# Designing a minibinder against a lipocalin-like protein from Gillisia

Our target is a lipocalin-like protein from the bacterium Gillisia, or possibly one domain of it. The site we are looking at combines a short helix, strands and loops, which offer tyrosine rings, small side chains and acidic groups, with a largely hydrophobic stretch near the amino terminus.

Here is the target: MKKTLLILVILASFYSCTKDADDAAKTIDYTGEWELVKMTGSFAGSETTGSDMDWQETYLIKEDETFTKTRVRGDSTSTVSGTYTFTNDGLLDETAGVVIYIEFLHNSKNVLIGNCYSNRSTEYLYFNSKNEMKSTWEACDGPGLKYLNRK

And here is our starting design, a minibinder of 93 residues: GELERLFAKLMFHLRMMRYLKRRERRTMQQFRRLRQQIRQIQDRQERRQLMQQLRQQERQFRQEMRQLMQEARQQIRRVMQQIRQEIRRQLQQ

Backbone model:
Amino acid sequence: MKKTLLILVILASFYSCTKDADDAAKTIDYTGEWELVKMTGSFAGSETTGSDMDWQETYLIKEDETFTKTRVRGDSTSTVSGTYTFTNDGLLDETAGVVIYIEFLHNSKNVLIGNCYSNRSTEYLYFNSKNEMKSTWEACDGPGLKYLNRK
Amino acid sequence: GELERLFAKLMFHLRMMRYLKRRERRTMQQFRRLRQQIRQIQDRQERRQLMQQLRQQERQFRQEMRQLMQEARQQIRRVMQQIRQEIRRQLQQ
Repeated sequence: MKKTLLILVILASFYSCTKDADDAAKTIDYTGEWELVKMTGSFAGSETTGSDMDWQETYLIKEDETFTKTRVRGDSTSTVSGTYTFTNDGLLDETAGVVIYIEFLHNSKNVLIGNCYSNRSTEYLYFNSKNEMKSTWEACDGPGLKYLNRK
Repeated sequence: GELERLFAKLMFHLRMMRYLKRRERRTMQQFRRLRQQIRQIQDRQERRQLMQQLRQQERQFRQEMRQLMQEARQQIRRVMQQIRQEIRRQLQQ
């Protein structure tokens, strides 16, 4: 009866534990609201801001290692949620100025997810030294998305 | 410039490849440890059922990792071609 549930719960716990990155980046507090402030496309002059963007969007990064993502498009508002982990390989992409990557694991596949790979419901973003959060979706020709912490 | 942007894309996919390999190693170690724990279960029926389910999860995980690694290789090839094209374009100037 609960034998199948037991092994699935154990494997889900293993998935979470294998992403545990206990490094110096954990000392920086990235919690709070991160608001989308700029979209960039593939073409020069394709940058938009504010209400000119195709949608408005916020990540709420919570202290309990959960997040919510809210997108407003026209009159529609969508909210999704999940958990996050930080990953710092140290190696890394000096040309982009990456300080640390954040991995958002959505509770389920949804239309707000922007990523380059077909794995589960995961998005990868990063923080730079200018206190900006940026999407990695543009690495496979998705839009450039820049977020700022809202006060 | 354009070469700098392309190298940044390449480095991201290379980092993803390394990350996926590390995740695979850690998860396979956890499967091994869990398999050893299941072998200690005295109830024969419970032990068989759990072992069968563990094997299914391991197969699914391996398939997922193979697909993600292949996707990473495809992205690396694509960006490398873009870098080659950009170098040729700049040499014609």

All the structures and outcomes we discuss are computed predictions, and none is a measurement.

At the start, the binder's first helix lays Lys9, Phe12, His13 and Met16 across a patch formed by the target's Cys116, Tyr117, Tyr124, Thr136 and Ala139. From the second helix, Leu68, Glu71 and Ala72 close in on that same Tyr117. Nearby, the binder's Lys9 and Arg78 form salt bridges with the target's Asp141, and the binder's Arg22 pairs with the target's Asp89. Every replacement is made in the binder, and each candidate is built on the running best and compared with it.

Candidate 1. With Leu68Val/Gln75Trp, predicted affinity increases. Leu68 rests against the target's Tyr117 and Asn119, and the smaller valine keeps the tyrosine while letting go of the asparagine. Gln75 only grazes the target, whereas tryptophan lies against its Tyr117, Cys140 and Asp141, plausibly covering surface that glutamine leaves open. Elsewhere, the binder's Arg23 gains a salt bridge to the target's Glu103, and the binder's Arg78 loses its bridge to Asp141. This comparison cannot divide the credit between the replacements, and we carry both forward.

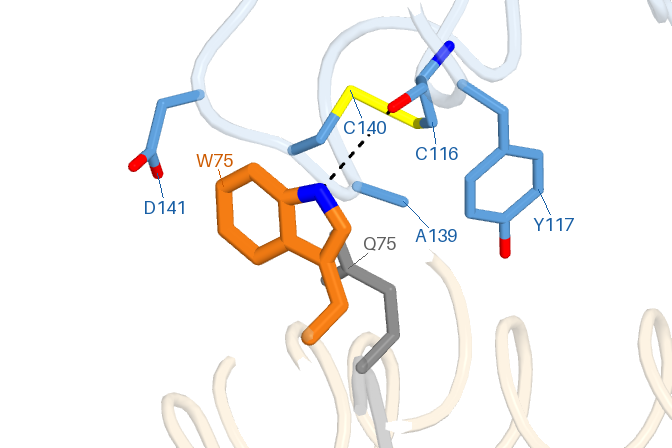
Gln75Trp, with the old side chain in gray, the new one in orange, and target residues including Tyr117, Cys140 and Asp141 in blue. Throughout, dashed lines are the polar contacts of just the one model drawn; the text follows the consensus of the predictions, so the two can differ.

Candidate 2. Gln82Arg is expected to help. The glutamine, on the second helix, has no lasting contact with the target, but arginine reaches the target's Asp141 and forms a salt bridge. The binder's Lys9 gives up its own bridge to that aspartate, so we may infer that the long, positive arginine is the better placed partner. Arg82 joins the running best.

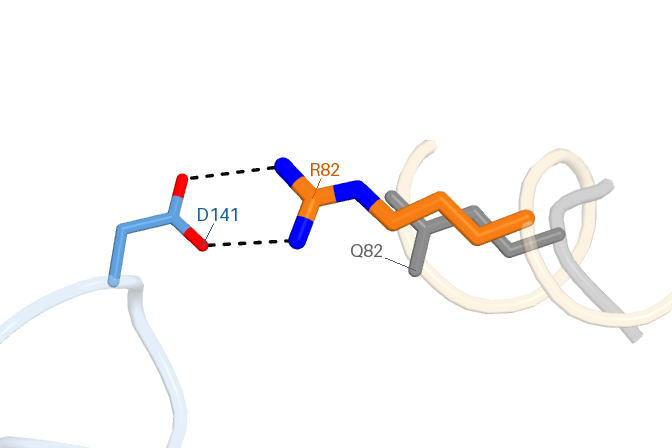
Gln82Arg, shown with the target's Asp141.

Candidate 3. Arg26Lys leaves predicted affinity about the same. On the first helix, the positive charge changes partners, from the target's Asp89 to its Asp20. The binder's Gln30 also settles against the target's Phe14, while the binder's Tyr19 loses a hydrogen bond to the target's Glu103. Gains and losses may simply cancel, and we keep Arg26.

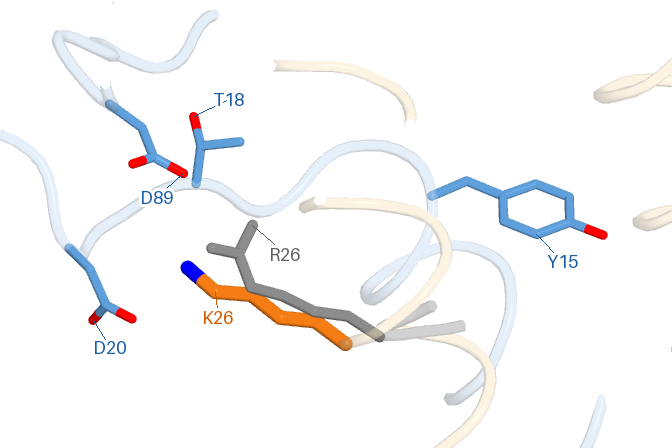
Arg26Lys, with the target's Tyr15, Thr18, Asp20 and Asp89.

Candidate 4. Glu46Arg is predicted to be tolerated, without a gain. This reverses a charge on the second helix, but neither side chain holds on to the target. The binder shifts its position, and its Tyr19 loses the hydrogen bond to the target's Glu103, apparently at little net cost. The running best stands.

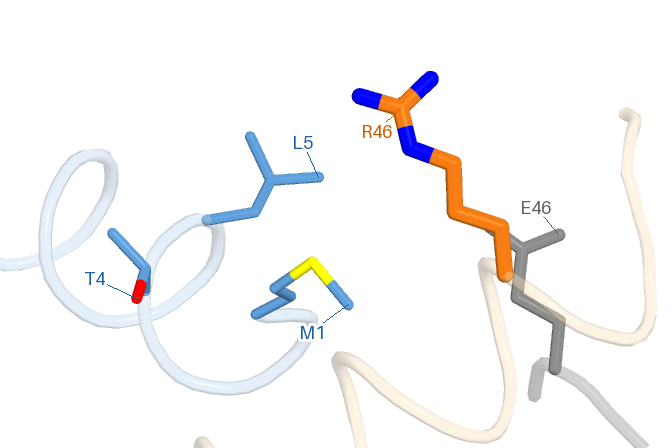
Glu46Arg, with Met1, Thr4 and Leu5 of the target.

Candidate 5. The Gln57Phe design is expected to bind about as tightly as the running best. Where glutamine has no consistent partner, the phenyl ring reaches from the second helix to the target's Ile10, and the binder's Lys9 regains its salt bridge with the target's Asp141. Both changes look chemically sensible, so the contacts do not explain the flat result. Gln57 stays.

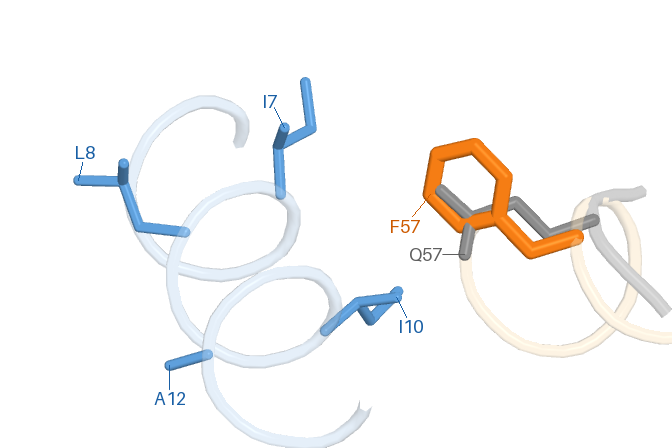
Gln57Phe, alongside the target's Ile7, Leu8, Ile10 and Ala12.

Candidate 6. For Arg23Lys, the prediction is essentially no change. Arginine, on the first helix, leans on the target's Tyr15, hydrogen bonds to its backbone and pairs with the target's Glu103, though it also sits near the like charge of the target's Arg120. Lysine preserves the hydrogen bond and salt bridge while shedding both the packing and the close approach to Arg120. That may be an even trade, and we retain arginine.

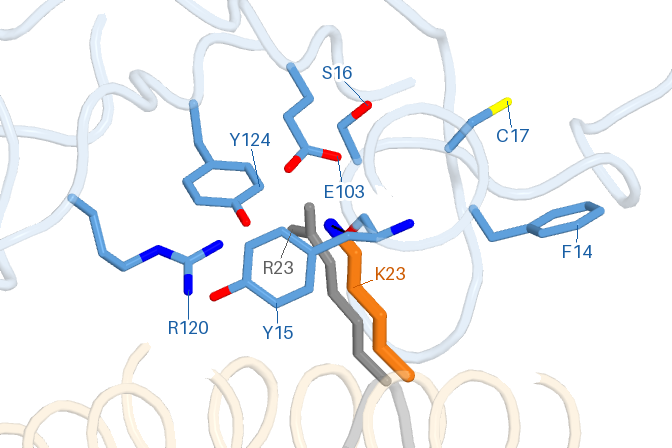
Arg23Lys, with target residues including Tyr15, Glu103, Arg120 and Tyr124.

Candidate 7. Gln67His is expected neither to help nor to hurt. On the second helix, glutamine both touches the target's Asn119 and hydrogen bonds to it, while histidine only touches it. This suggests that the hydrogen bond contributes little, or that the ring makes up for it. The replacement is not kept.

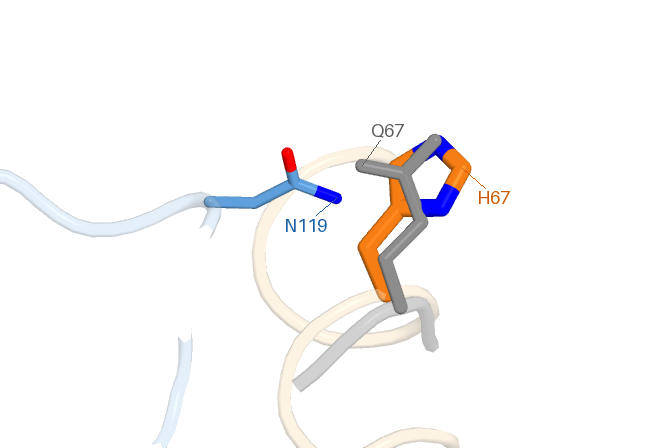
Gln67His, shown with the target's Asn119.

Candidate 8. With Gln53Glu, predicted affinity holds level. In this comparison, neither the amide nor the acid at this second-helix position makes a stable contact, so the new negative charge presumably has little to act on. We continue with Gln53.

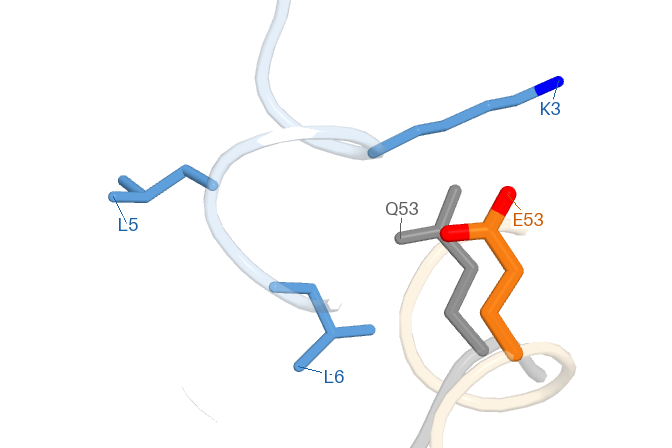
Gln53Glu, with Lys3, Leu5 and Leu6 of the target.

Candidate 9. Arg23Gln is predicted to be tolerated, though no better. Glutamine abandons arginine's contacts with the target's Tyr15 and Glu103, and instead rests on the target's Thr18 and hydrogen bonds to it. Being neutral, it also escapes any repulsion from the target's Arg120. Since arginine, lysine and glutamine fare alike, a positive charge seems optional here. Arg23 remains.

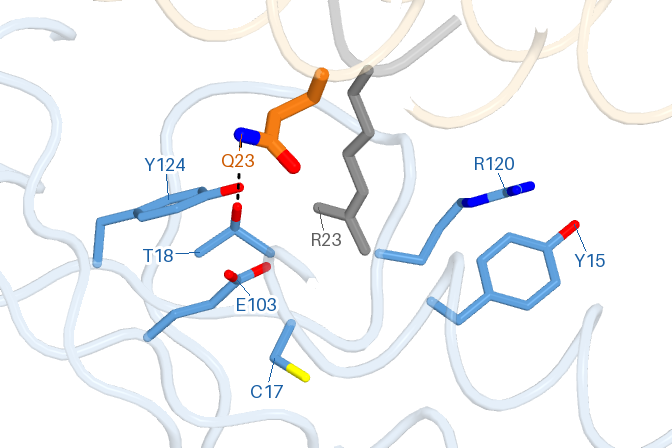
Arg23Gln, with target residues including Tyr15, Thr18, Glu103 and Arg120.

Candidate 10. Glu71Trp gives a binder of similar expected strength. Glutamate lies against the target's Tyr117 and hydrogen bonds to both the backbone and side chain of the neighboring Ser118. Tryptophan keeps only the tyrosine contact. Perhaps its larger surface compensates, or perhaps those bonds are worth little in competition with water. We stay with Glu71.

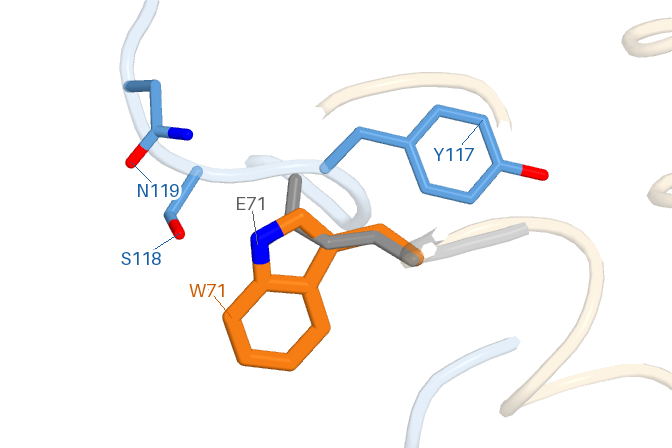
Glu71Trp, with the target's Tyr117, Ser118 and Asn119.

Candidate 11. Val68Leu, which restores the starting residue, is predicted to bind more weakly. In the running best, valine sits against the target's Tyr117 and Arg120. Leucine keeps Tyr117 but exchanges Arg120 for Asn119, and the binder's Glu46 picks up a contact with the target's Lys3. Here we see position 68 changed on its own, and the likely lesson is that a compact side chain fits this target loop better. Val68 is retained.

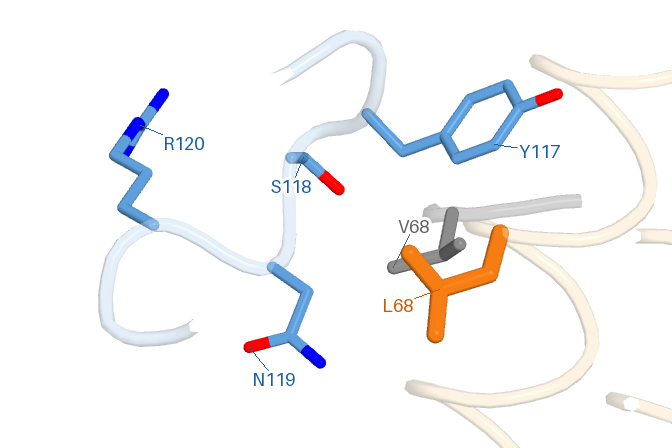
Val68Leu, with the target's Tyr117, Ser118, Asn119 and Arg120.

Candidate 12. Thr27Arg makes no appreciable difference to predicted affinity. Threonine, on the first helix, has no persistent target contact in the running best, and arginine finds none despite its length and charge. The running best is unchanged.

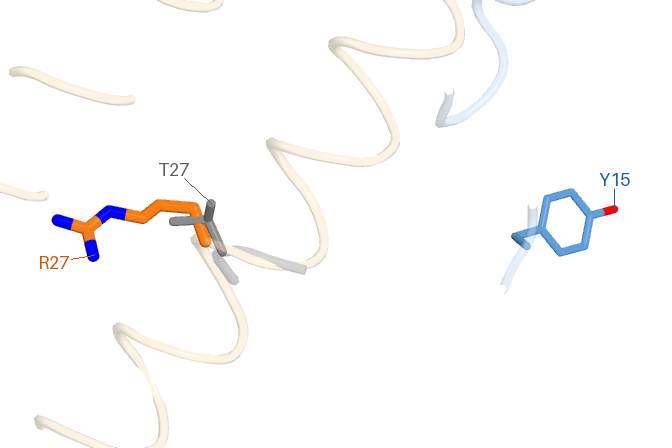
Thr27Arg, shown with the target's Tyr15.

Candidate 13. Glu24Asp/Glu64Arg is expected to be roughly neutral. Position 24, on the first helix, engages the target with neither acid. On the second helix, Glu64 only brushes the target's Asn119 and Arg120, while arginine makes fuller contact with Asn119. The pair brings no net benefit, and neither replacement goes forward.

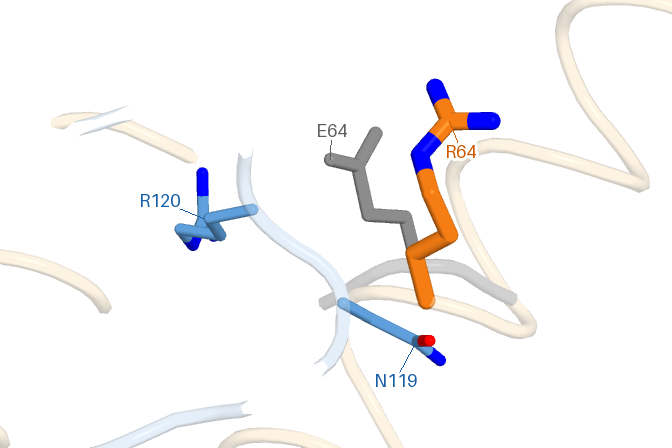
Glu64Arg, with Asn119 and Arg120 of the target.

Candidate 14. The Tyr19His design is predicted to bind more tightly. Tyrosine, on the first helix, contacts the target's Asp89, Leu91 and Tyr124 and hydrogen bonds to its Glu103. Histidine nestles against the target's Thr87, Leu91 and Tyr124, with hydrogen bonds to the Asp89 backbone and to Tyr124. Next door, the binder's Arg18 now meets the target's Gly90. A smaller ring whose nitrogens can donate and accept hydrogen bonds may let the helix sit more snugly against this loop. This becomes the running best.

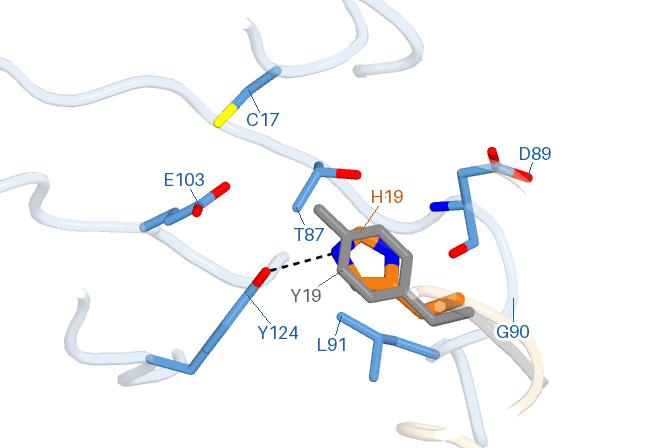
Tyr19His, with target residues including Thr87, Asp89, Leu91, Glu103 and Tyr124.

Candidate 15. After Glu71Arg, predicted affinity is much as before. Arginine stays against the target's Tyr117 but loses glutamate's hydrogen bonds to the target's Ser118. Acidic, aromatic and basic side chains have now performed similarly here, which suggests that neither the charge nor those bonds are essential. We keep Glu71.

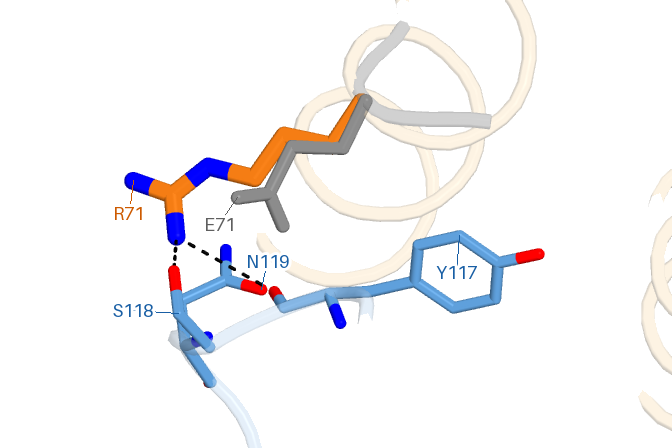
Glu71Arg, alongside the target's Tyr117, Ser118 and Asn119.

Candidate 16. Gln49His is expected to leave binding strength about where it is. On the second helix, glutamine's hydrogen bond to the target's Lys3 gives way to a glancing contact with its Thr4, and the binder's Glu64 gains a hydrogen bond to the target's Tyr15. These changes may be minor or may offset each other, and Gln49 stays.

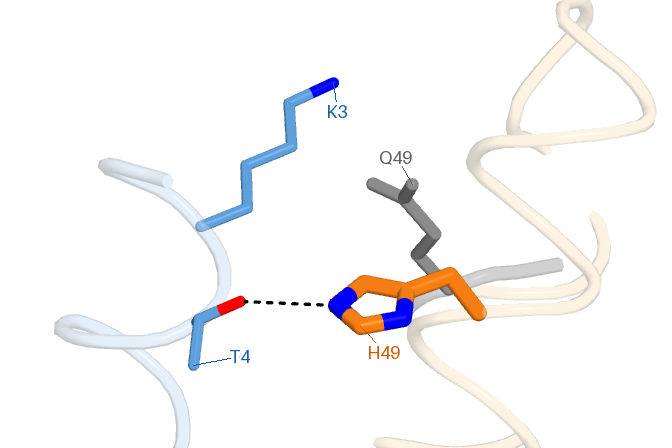
Gln49His, with Lys3 and Thr4 of the target.

The best design overall is candidate 14, which carries Tyr19His/Leu68Val/Gln75Trp/Gln82Arg. It is expected to be a far stronger binder than the starting design, and its interface is modelled with confidence.

Here is its sequence: GELERLFAKLMFHLRMMRHLKRRERRTMQQFRRLRQQIRQIQDRQERRQLMQQLRQQERQFRQEMRQVMQEARQWIRRVMQRIRQEIRRQLQQ

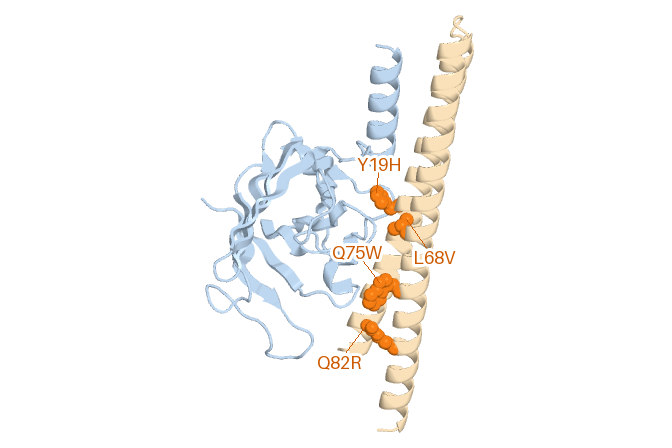
The whole final complex, with the target in pale blue, the binder in pale orange, and the side chains that differ from the start as orange spheres.

So what does this target want from a binder? The predictions favor two helices that surround the target's Tyr117 and cover the neighboring Ala139. The binder's Phe12, His13, Met16 and Ala72 sit in this central patch, although none is tested by replacement. At binder position 68, compact valine is preferred to leucine. At position 75, a broad tryptophan ring spans the target's Tyr117, Cys140 and Asp141, but its own contribution is never isolated.

On either side of that patch, the predictions favor well-placed polar groups: a histidine at binder position 19, hydrogen bonding to the target's Asp89 backbone and Tyr124, and an arginine at binder position 82, pairing with the target's Asp141. In the final model, the binder's Arg15, Arg22 and Arg26 also complement the target's acidic loop at Asp93 and Asp89.

The choices to avoid, by these predictions, are the longer leucine at binder position 68, the larger tyrosine at 19 and the uncharged glutamine at 82. Binder positions 23 and 71 accept varied chemistry, and the replacements facing the target's amino-terminal stretch bring no expected gain. What the predictions favor is a close fit around the target's Tyr117 and Tyr124, with positive charge placed where it can reach an acidic partner.